The target is an invasion associated locus B family protein from Pantoea, and the sequence used here may represent a single domain of it. Its binding site centers on an exposed β-strand, flanked by loops, neighboring strands and a helix.

Target sequence: MAQSLTDSNEKTALKSSVQSDKKNQISNESFWVESCSGDNAKRRCNLTLELKMKDTGQQVLLAGLTPDSKGRITGDFTLPFGLDVSKGISVTIDSPSATVALPFKTCLPQGCIVPVRLDEMFVKKMQRSKAMKLKATLSDGHPVVIDIPLQGFSEKLRHLPELNKGA

Starting minibinder, 80 residues: MREKDKRLIKLARKFKRELEKKGFEVKLDFYRDDGILWATIEVYKNGEDYGDLQLFSEISKEIMKEVFEDFLNELEELVQ

The two are predicted to dock like this:
Amino acid sequence: MAQSLTDSNEKTALKSSVQSDKKNQISNESFWVESCSGDNAKRRCNLTLELKMKDTGQQVLLAGLTPDSKGRITGDFTLPFGLDVSKGISVTIDSPSATVALPFKTCLPQGCIVPVRLDEMFVKKMQRSKAMKLKATLSDGHPVVIDIPLQGFSEKLRHLPELNKGA
Amino acid sequence: MREKDKRLIKLARKFKRELEKKGFEVKLDFYRDDGILWATIEVYKNGEDYGDLQLFSEISKEIMKEVFEDFLNELEELVQ
Repeated sequence: MAQSLTDSNEKTALKSSVQSDKKNQISNESFWVESCSGDNAKRRCNLTLELKMKDTGQQVLLAGLTPDSKGRITGDFTLPFGLDVSKGISVTIDSPSATVALPFKTCLPQGCIVPVRLDEMFVKKMQRSKAMKLKATLSDGHPVVIDIPLQGFSEKLRHLPELNKGA
Repeated sequence: MREKDKRLIKLARKFKRELEKKGFEVKLDFYRDDGILWATIEVYKNGEDYGDLQLFSEISKEIMKEVFEDFLNELEELVQ
């Protein structure tokens, strides 16, 4: 019920599409994937998440996140077309609430890009949370919320430094 | 100081005052990270932590206002 938003059809559809069956919530499986690119000395690994609509397969979020030595995260969110880019997005973690405002940078053929900058405090909250909410605005003004799962995020994040040393 | 920095400071202070008028206790901090100015607005009521809002100098005035209004609405729902 709390995950069902009745003030937008697209907002409700996006939430339904990205929300796993509740019986799968007992799994320790993570949606976050370690991804590496580049050659030996320029090998770079980050943590990626792809969320798609269940019925159409349309990507609703692609996240690529890279930690630094100070526990901060940079990266990108790629969001679908049809959003009011002048409104930006926000990302919110539950209890106690923490919110970060993020502007769009540009739109490319794969989607609209939002550069991600998260400080150590926000990242620590991500590591202790089950989910976070991305809020955006459709071009017609209606709000949309994407639930981003965080189960297993902390474990995958801690393993990235070892993967980057593989170069 | 860049004009973007002054804009962030001015707006963050305005948001703090608006929150205080609504009965919240607010801690506003600024720090610089990798050349960019950040503002953290921490909100309490009766000693309880109600959340925080983070903004940085590269965010437009319009986005800051929109995100603040959403944040404020969520806080007010918590006290109801």

All structures are computed, and every outcome is a prediction drawn from scoring a modeled interface, not a measurement.

The binder's third strand pairs with the target, the backbones of D52 and Q54 hydrogen bonding to target S97, T99 and A101. Its second helix lies alongside, reaching target K87 and K135. Mutations always refer to the binder, and each mutant is compared with the parent, the best design up to that point.

## D33Q+E74Q

D33Q+E74Q is predicted to impair binding. In the parent, D33 on the first strand forms a salt bridge with target R72, and E74 on the second helix forms another with target K135. Glutamine neutralizes both positions, and the mutant cannot be placed reliably. Lost charge pairing is a plausible cause, though the two effects cannot be separated.

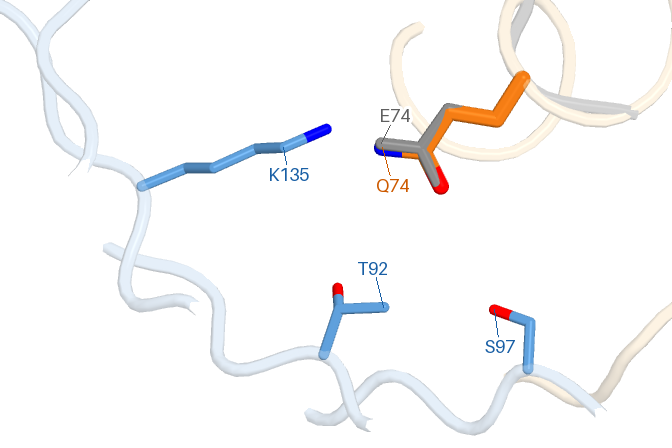
E74Q overlaid on the parent's pose near target T92, S97 and K135, with the old side chain gray, the new one orange and target residues blue. Throughout, dashed lines are the polar contacts of just the one model drawn; some don't hold up in repeat predictions, and the text doesn't count them.

## D33E+Q54D

D33E+Q54D scores below the parent and has no dependable binding geometry. D33E lengthens the acid facing target R72. Q54D replaces an amide that rests against target V100 and hydrogen bonds to D119, so repulsion between two aspartates may contribute.

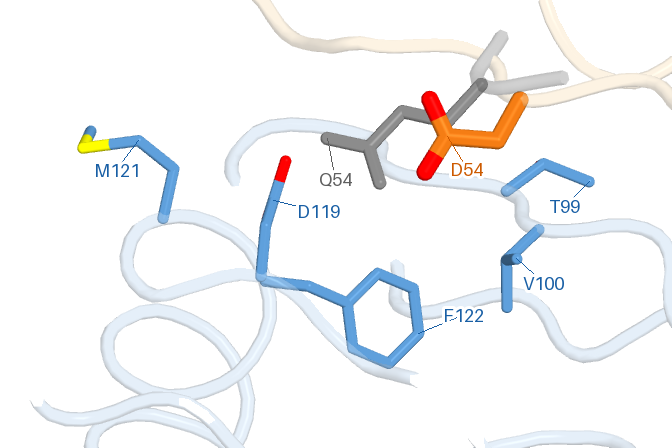
Q54D with target T99, V100, D119, M121 and F122.

## Q54A+I63E

The calculation disfavors Q54A+I63E. Alanine cannot supply the side-chain hydrogen bond to target D119, while glutamate replaces a hydrophobic helix residue lying against target K87. Either change could explain the mutant's uncertain placement.

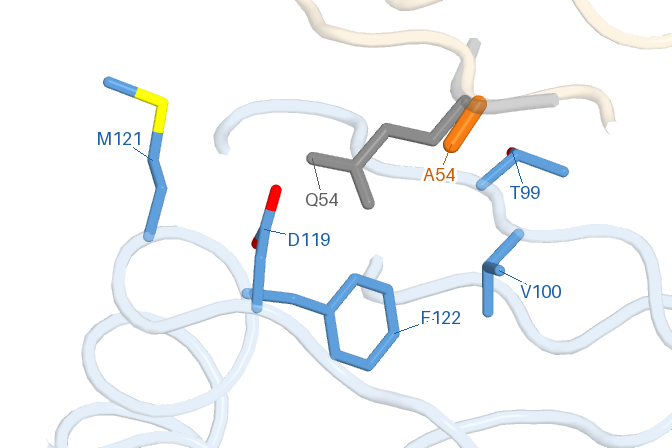
Q54A with target T99, V100, D119, M121 and F122.

## D52A

D52A is predicted to be harmless but offers no gain, so the parent stays. Alanine keeps the backbone pairing, exchanging contact with target A98 and a salt bridge to K125 for contact with M121. Binder D49 takes over the bridge, which may compensate.

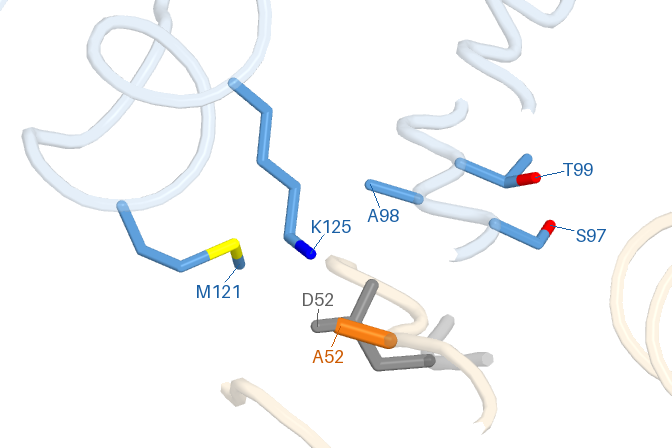
D52A with target S97, A98, T99, M121 and K125.

## I63M+E74P

I63M+E74P scores level with the parent and is not retained. Methionine leans on target K87 as isoleucine does, whereas proline makes no lasting target contact. The salt bridge from E74 to target K135 thus appears dispensable here.

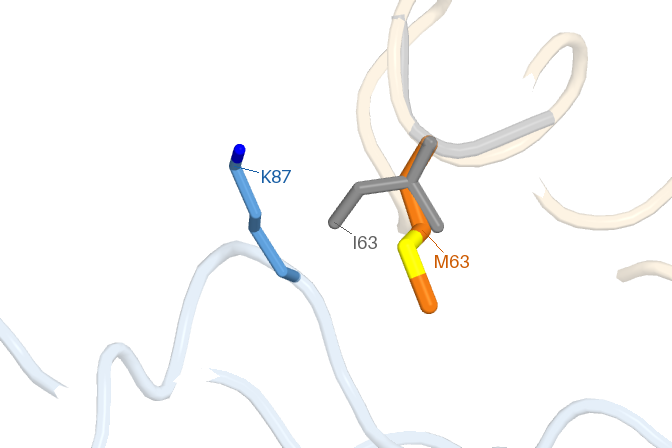
I63M beside target K87, with the parent overlaid on the mutant's pose.

## D33Y

D33Y is predicted to be harmful. A bulky, neutral ring replaces the acid paired with target R72, and no well-defined complex results. This single mutation suggests that charge, small size or both matter at position 33.

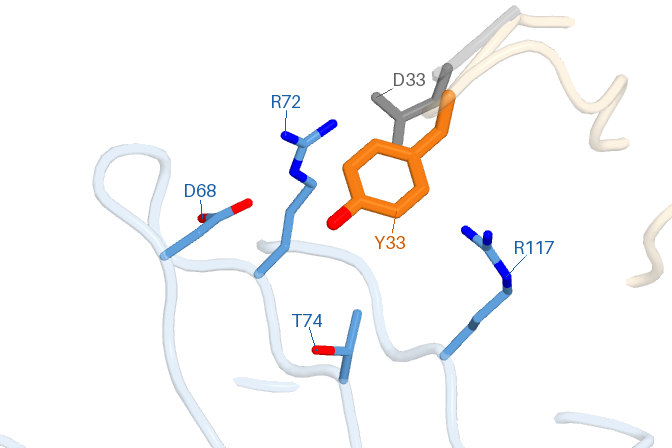
D33Y overlaid on the parent's pose near target D68, R72, T74 and R117.

## D52A+E74Y

D52A+E74Y scores below the parent. It removes the acids paired with target K125 and K135, and its orientation on the target is unresolved. Since D52A alone is tolerated, as is proline at 74 alongside I63M, the likelier cause is tyrosine itself or the loss of both acids together.

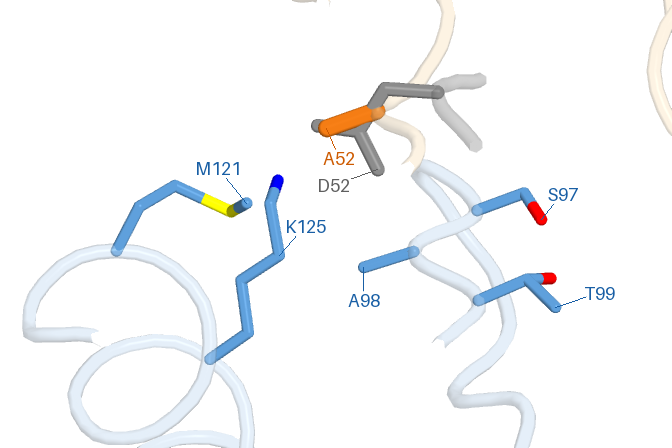
The D52A mutation of this pair, with target S97, A98, T99, M121 and K125.

## D49Q

D49Q is disfavored by the calculation. The parent's aspartate, on the third strand, sits against target P96, and the mutant lacks a reliable pose. That contact alone does not explain the result.

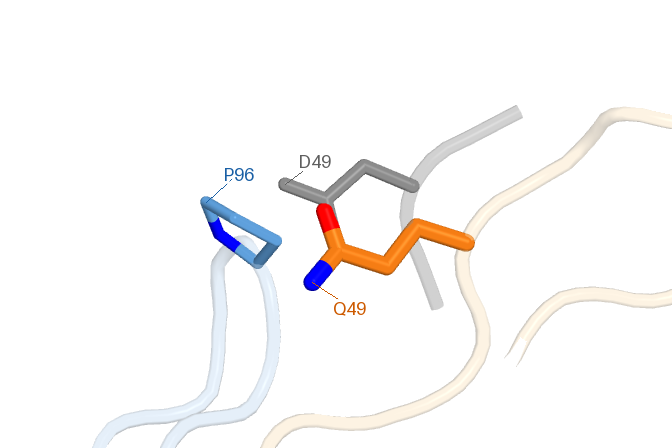
D49Q beside target P96.

## I63S

I63S leaves predicted binding about unchanged and is not carried forward. Serine still touches target K87 and adds hydrogen bonds to the backbone of S86 and K87. These may offset the smaller hydrophobic surface.

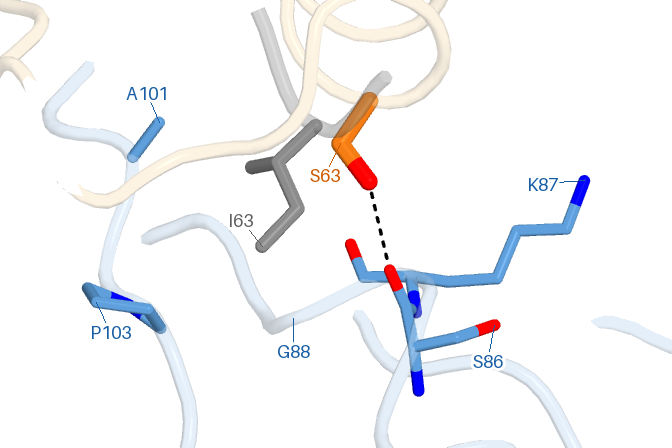
I63S with target S86, K87, G88, A101 and P103.

## V67H

V67H is predicted to impair binding. Valine on the second helix meets the methyl group of target A101. The larger, more polar histidine probably fits this spot poorly, consistent with the absence of a convincing complex.

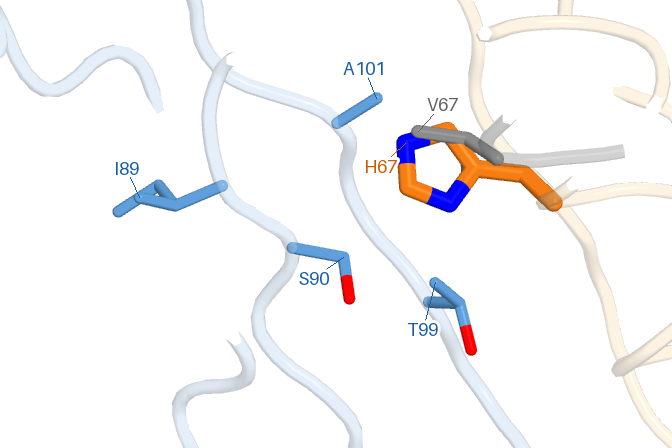
V67H with target I89, S90, T99 and A101.

## I63F

I63F scores far above the parent and replaces it. Where isoleucine reaches only target K87, phenylalanine covers K87, G88 and I89. Glycine leaves the backbone accessible to a flat ring, and this broader packing probably supplies what serine and methionine do not.

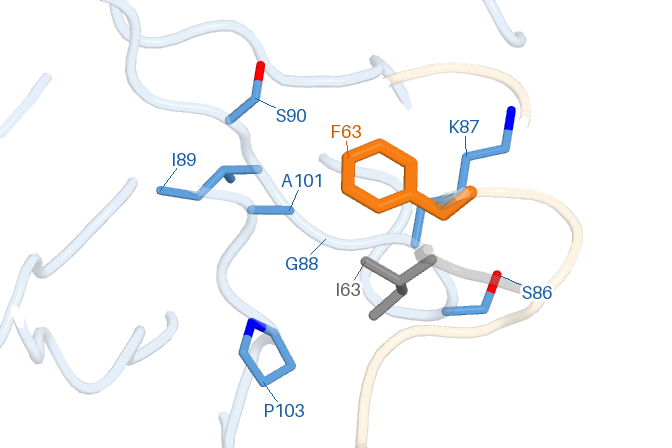
I63F with target S86, K87, G88, I89, S90, A101 and P103.

## D70W

D70W is predicted to be very harmful. In the new parent, D70 on the second helix forms a salt bridge with target K135. Tryptophan instead lies against target S90 and K135, and binder I59 loses contact with target A101. Added bulk seems a poor substitute for the charge pair.

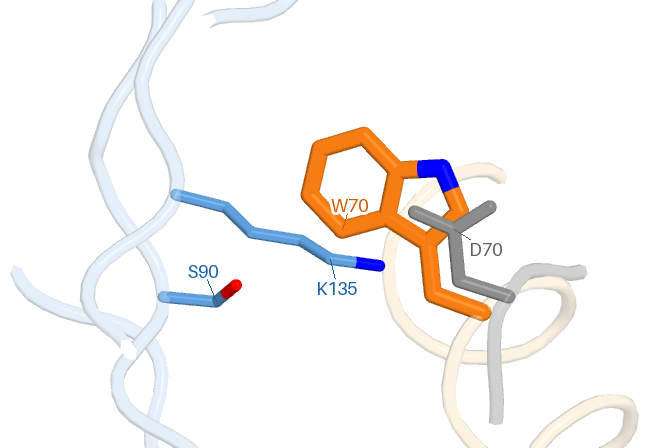
D70W with target S90 and K135.

## D70Y+F71T

The calculation strongly disfavors D70Y+F71T. Tyrosine reduces the salt bridge with target K135 to a hydrogen bond, and threonine loses the faint contact of F71 with target S97 and T99. Both mutants at position 70 suggest a preference for an acid, although F71T may share the cost here.

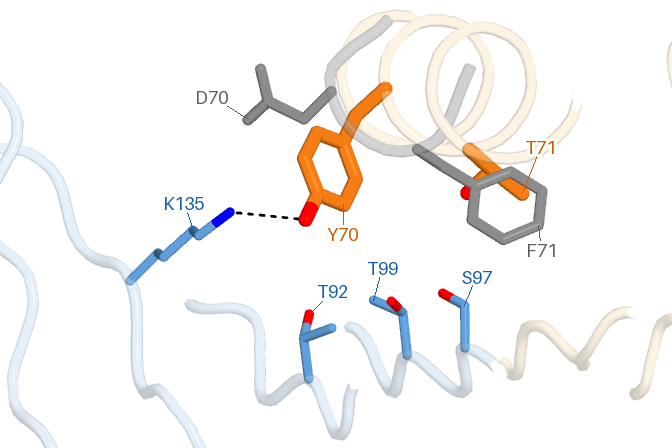
D70Y+F71T with target T92, S97, T99 and K135.

## Y31E+D52I

Y31E+D52I is predicted to be helpful and becomes the parent. Isoleucine, a good strand former, preserves the backbone pairing and trades the salt bridge with target K125 for packing against M121 and K125. Position 31 shifts from grazing target D119 to grazing R72, and binder F71 settles against target S97. Hydrophobic contact and an acid near arginine could both help, but neither mutation is tested alone.

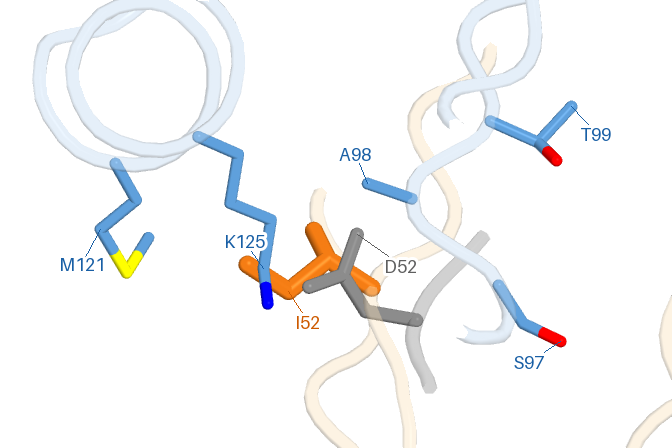
D52I with target S97, A98, T99, M121 and K125.

## L53Q+L78F

L53Q+L78F scores far below the parent. Glutamine largely gives up the contact that L53 makes with target T99, while phenylalanine only skims target S95 and P96, much as L78 skims P96. Weaker packing along the paired strand is a plausible cause, though either mutation might also disturb the binder's fold.

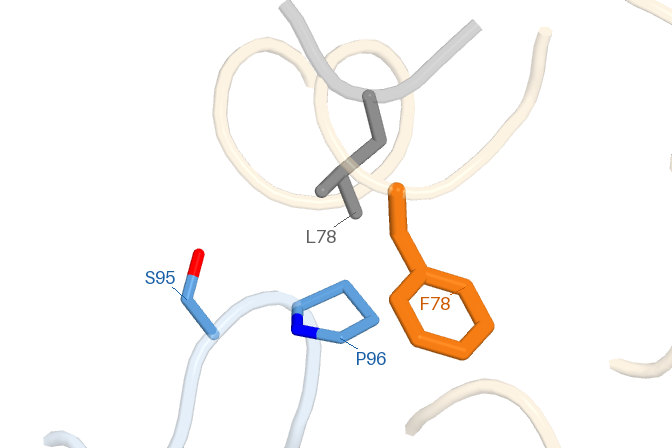
L78F near target S95 and P96.

## Y50M+F56Q

Y50M+F56Q is predicted to improve binding greatly and is carried forward. Position 50 remains marginal, near target S97, and glutamine at 56 keeps target P103 but releases L102. Elsewhere, binder W38 gains contact with target V100, D33 pairs with target R72, and D49 moves from target K125 to P96. Binder E42 and I52 lose contact with target M121 and K125, respectively. Removing two rings from the third strand may let the sheet seat differently, but their separate contributions are unknown.

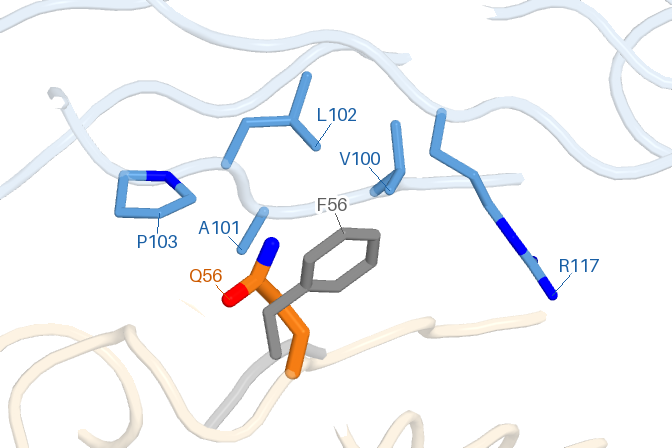
F56Q with target V100, A101, L102, P103 and R117.

## I59W+F63M

I59W+F63M is heavily disfavored by the calculation and yields no trustworthy placement. The parent's loop residue I59 nestles against target A101, L102 and P103, where tryptophan may be too large. F63M also removes the ring spanning target K87 to I89, so either mutation could be responsible.

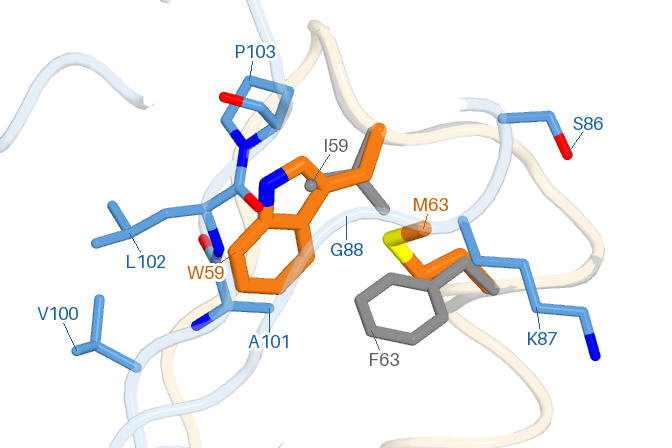
I59W+F63M overlaid on the parent's pose near target S86 to G88 and V100 to P103.

## Q56L

Q56L scores below the parent. Leucine touches target L102 as well as P103, as phenylalanine does, while binder W38 loses target V100 and D49 returns to target K125. This partial reversal suggests that a hydrophobic residue at 56 promotes a less favorable seating of the sheet.

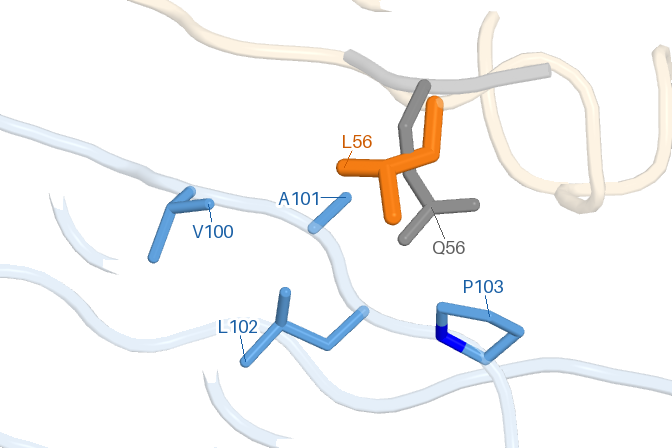
Q56L with target V100, A101, L102 and P103.

## Preferences of the site

The best design overall carries Y31E+Y50M+D52I+F56Q+I63F and is predicted to bind far better than the start, with a confidently modeled interface.

Final sequence: MREKDKRLIKLARKFKRELEKKGFEVKLDFERDDGILWATIEVYKNGEDMGILQLQSEISKEFMKEVFEDFLNELEELVQ

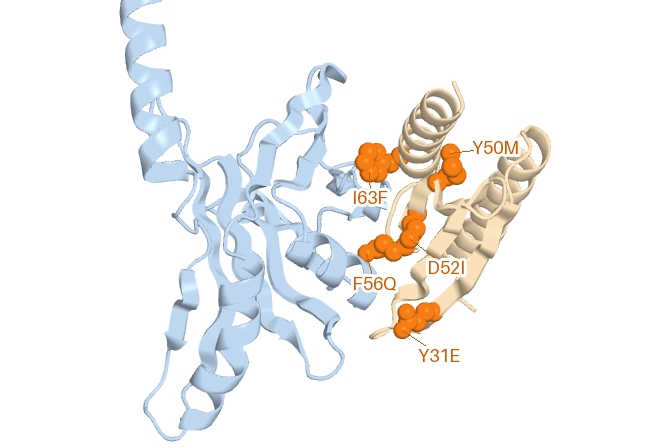
The final complex, with the target pale blue, the binder pale orange and side chains that differ from the start as orange spheres.

The predictions favor a binder strand that pairs with target S97, T99 and A101 through positions 52 and 54. In the preferred arrangement, hydrophobic I52 and L53 meet target M121 and T99, Q54 hydrogen bonds to target D119, and position 56 holds glutamine rather than leucine. Beside this strand, the calculation favors an aromatic ring at 63 over target K87 to I89, with compact aliphatic residues at 59 and 67 against target A101.

Acids surround this center: binder E31 and D33 face the target's R72 and R117 patch, E66 pairs with target K87, and D70 with target K135. D49 is also preferred to glutamine, for unclear reasons. The predictions argue against aromatic replacements at 33 or 70 and histidine at 67. Less directly, because the evidence comes from paired mutations, they also disfavor shortening Q54, making L53 polar or enlarging I59.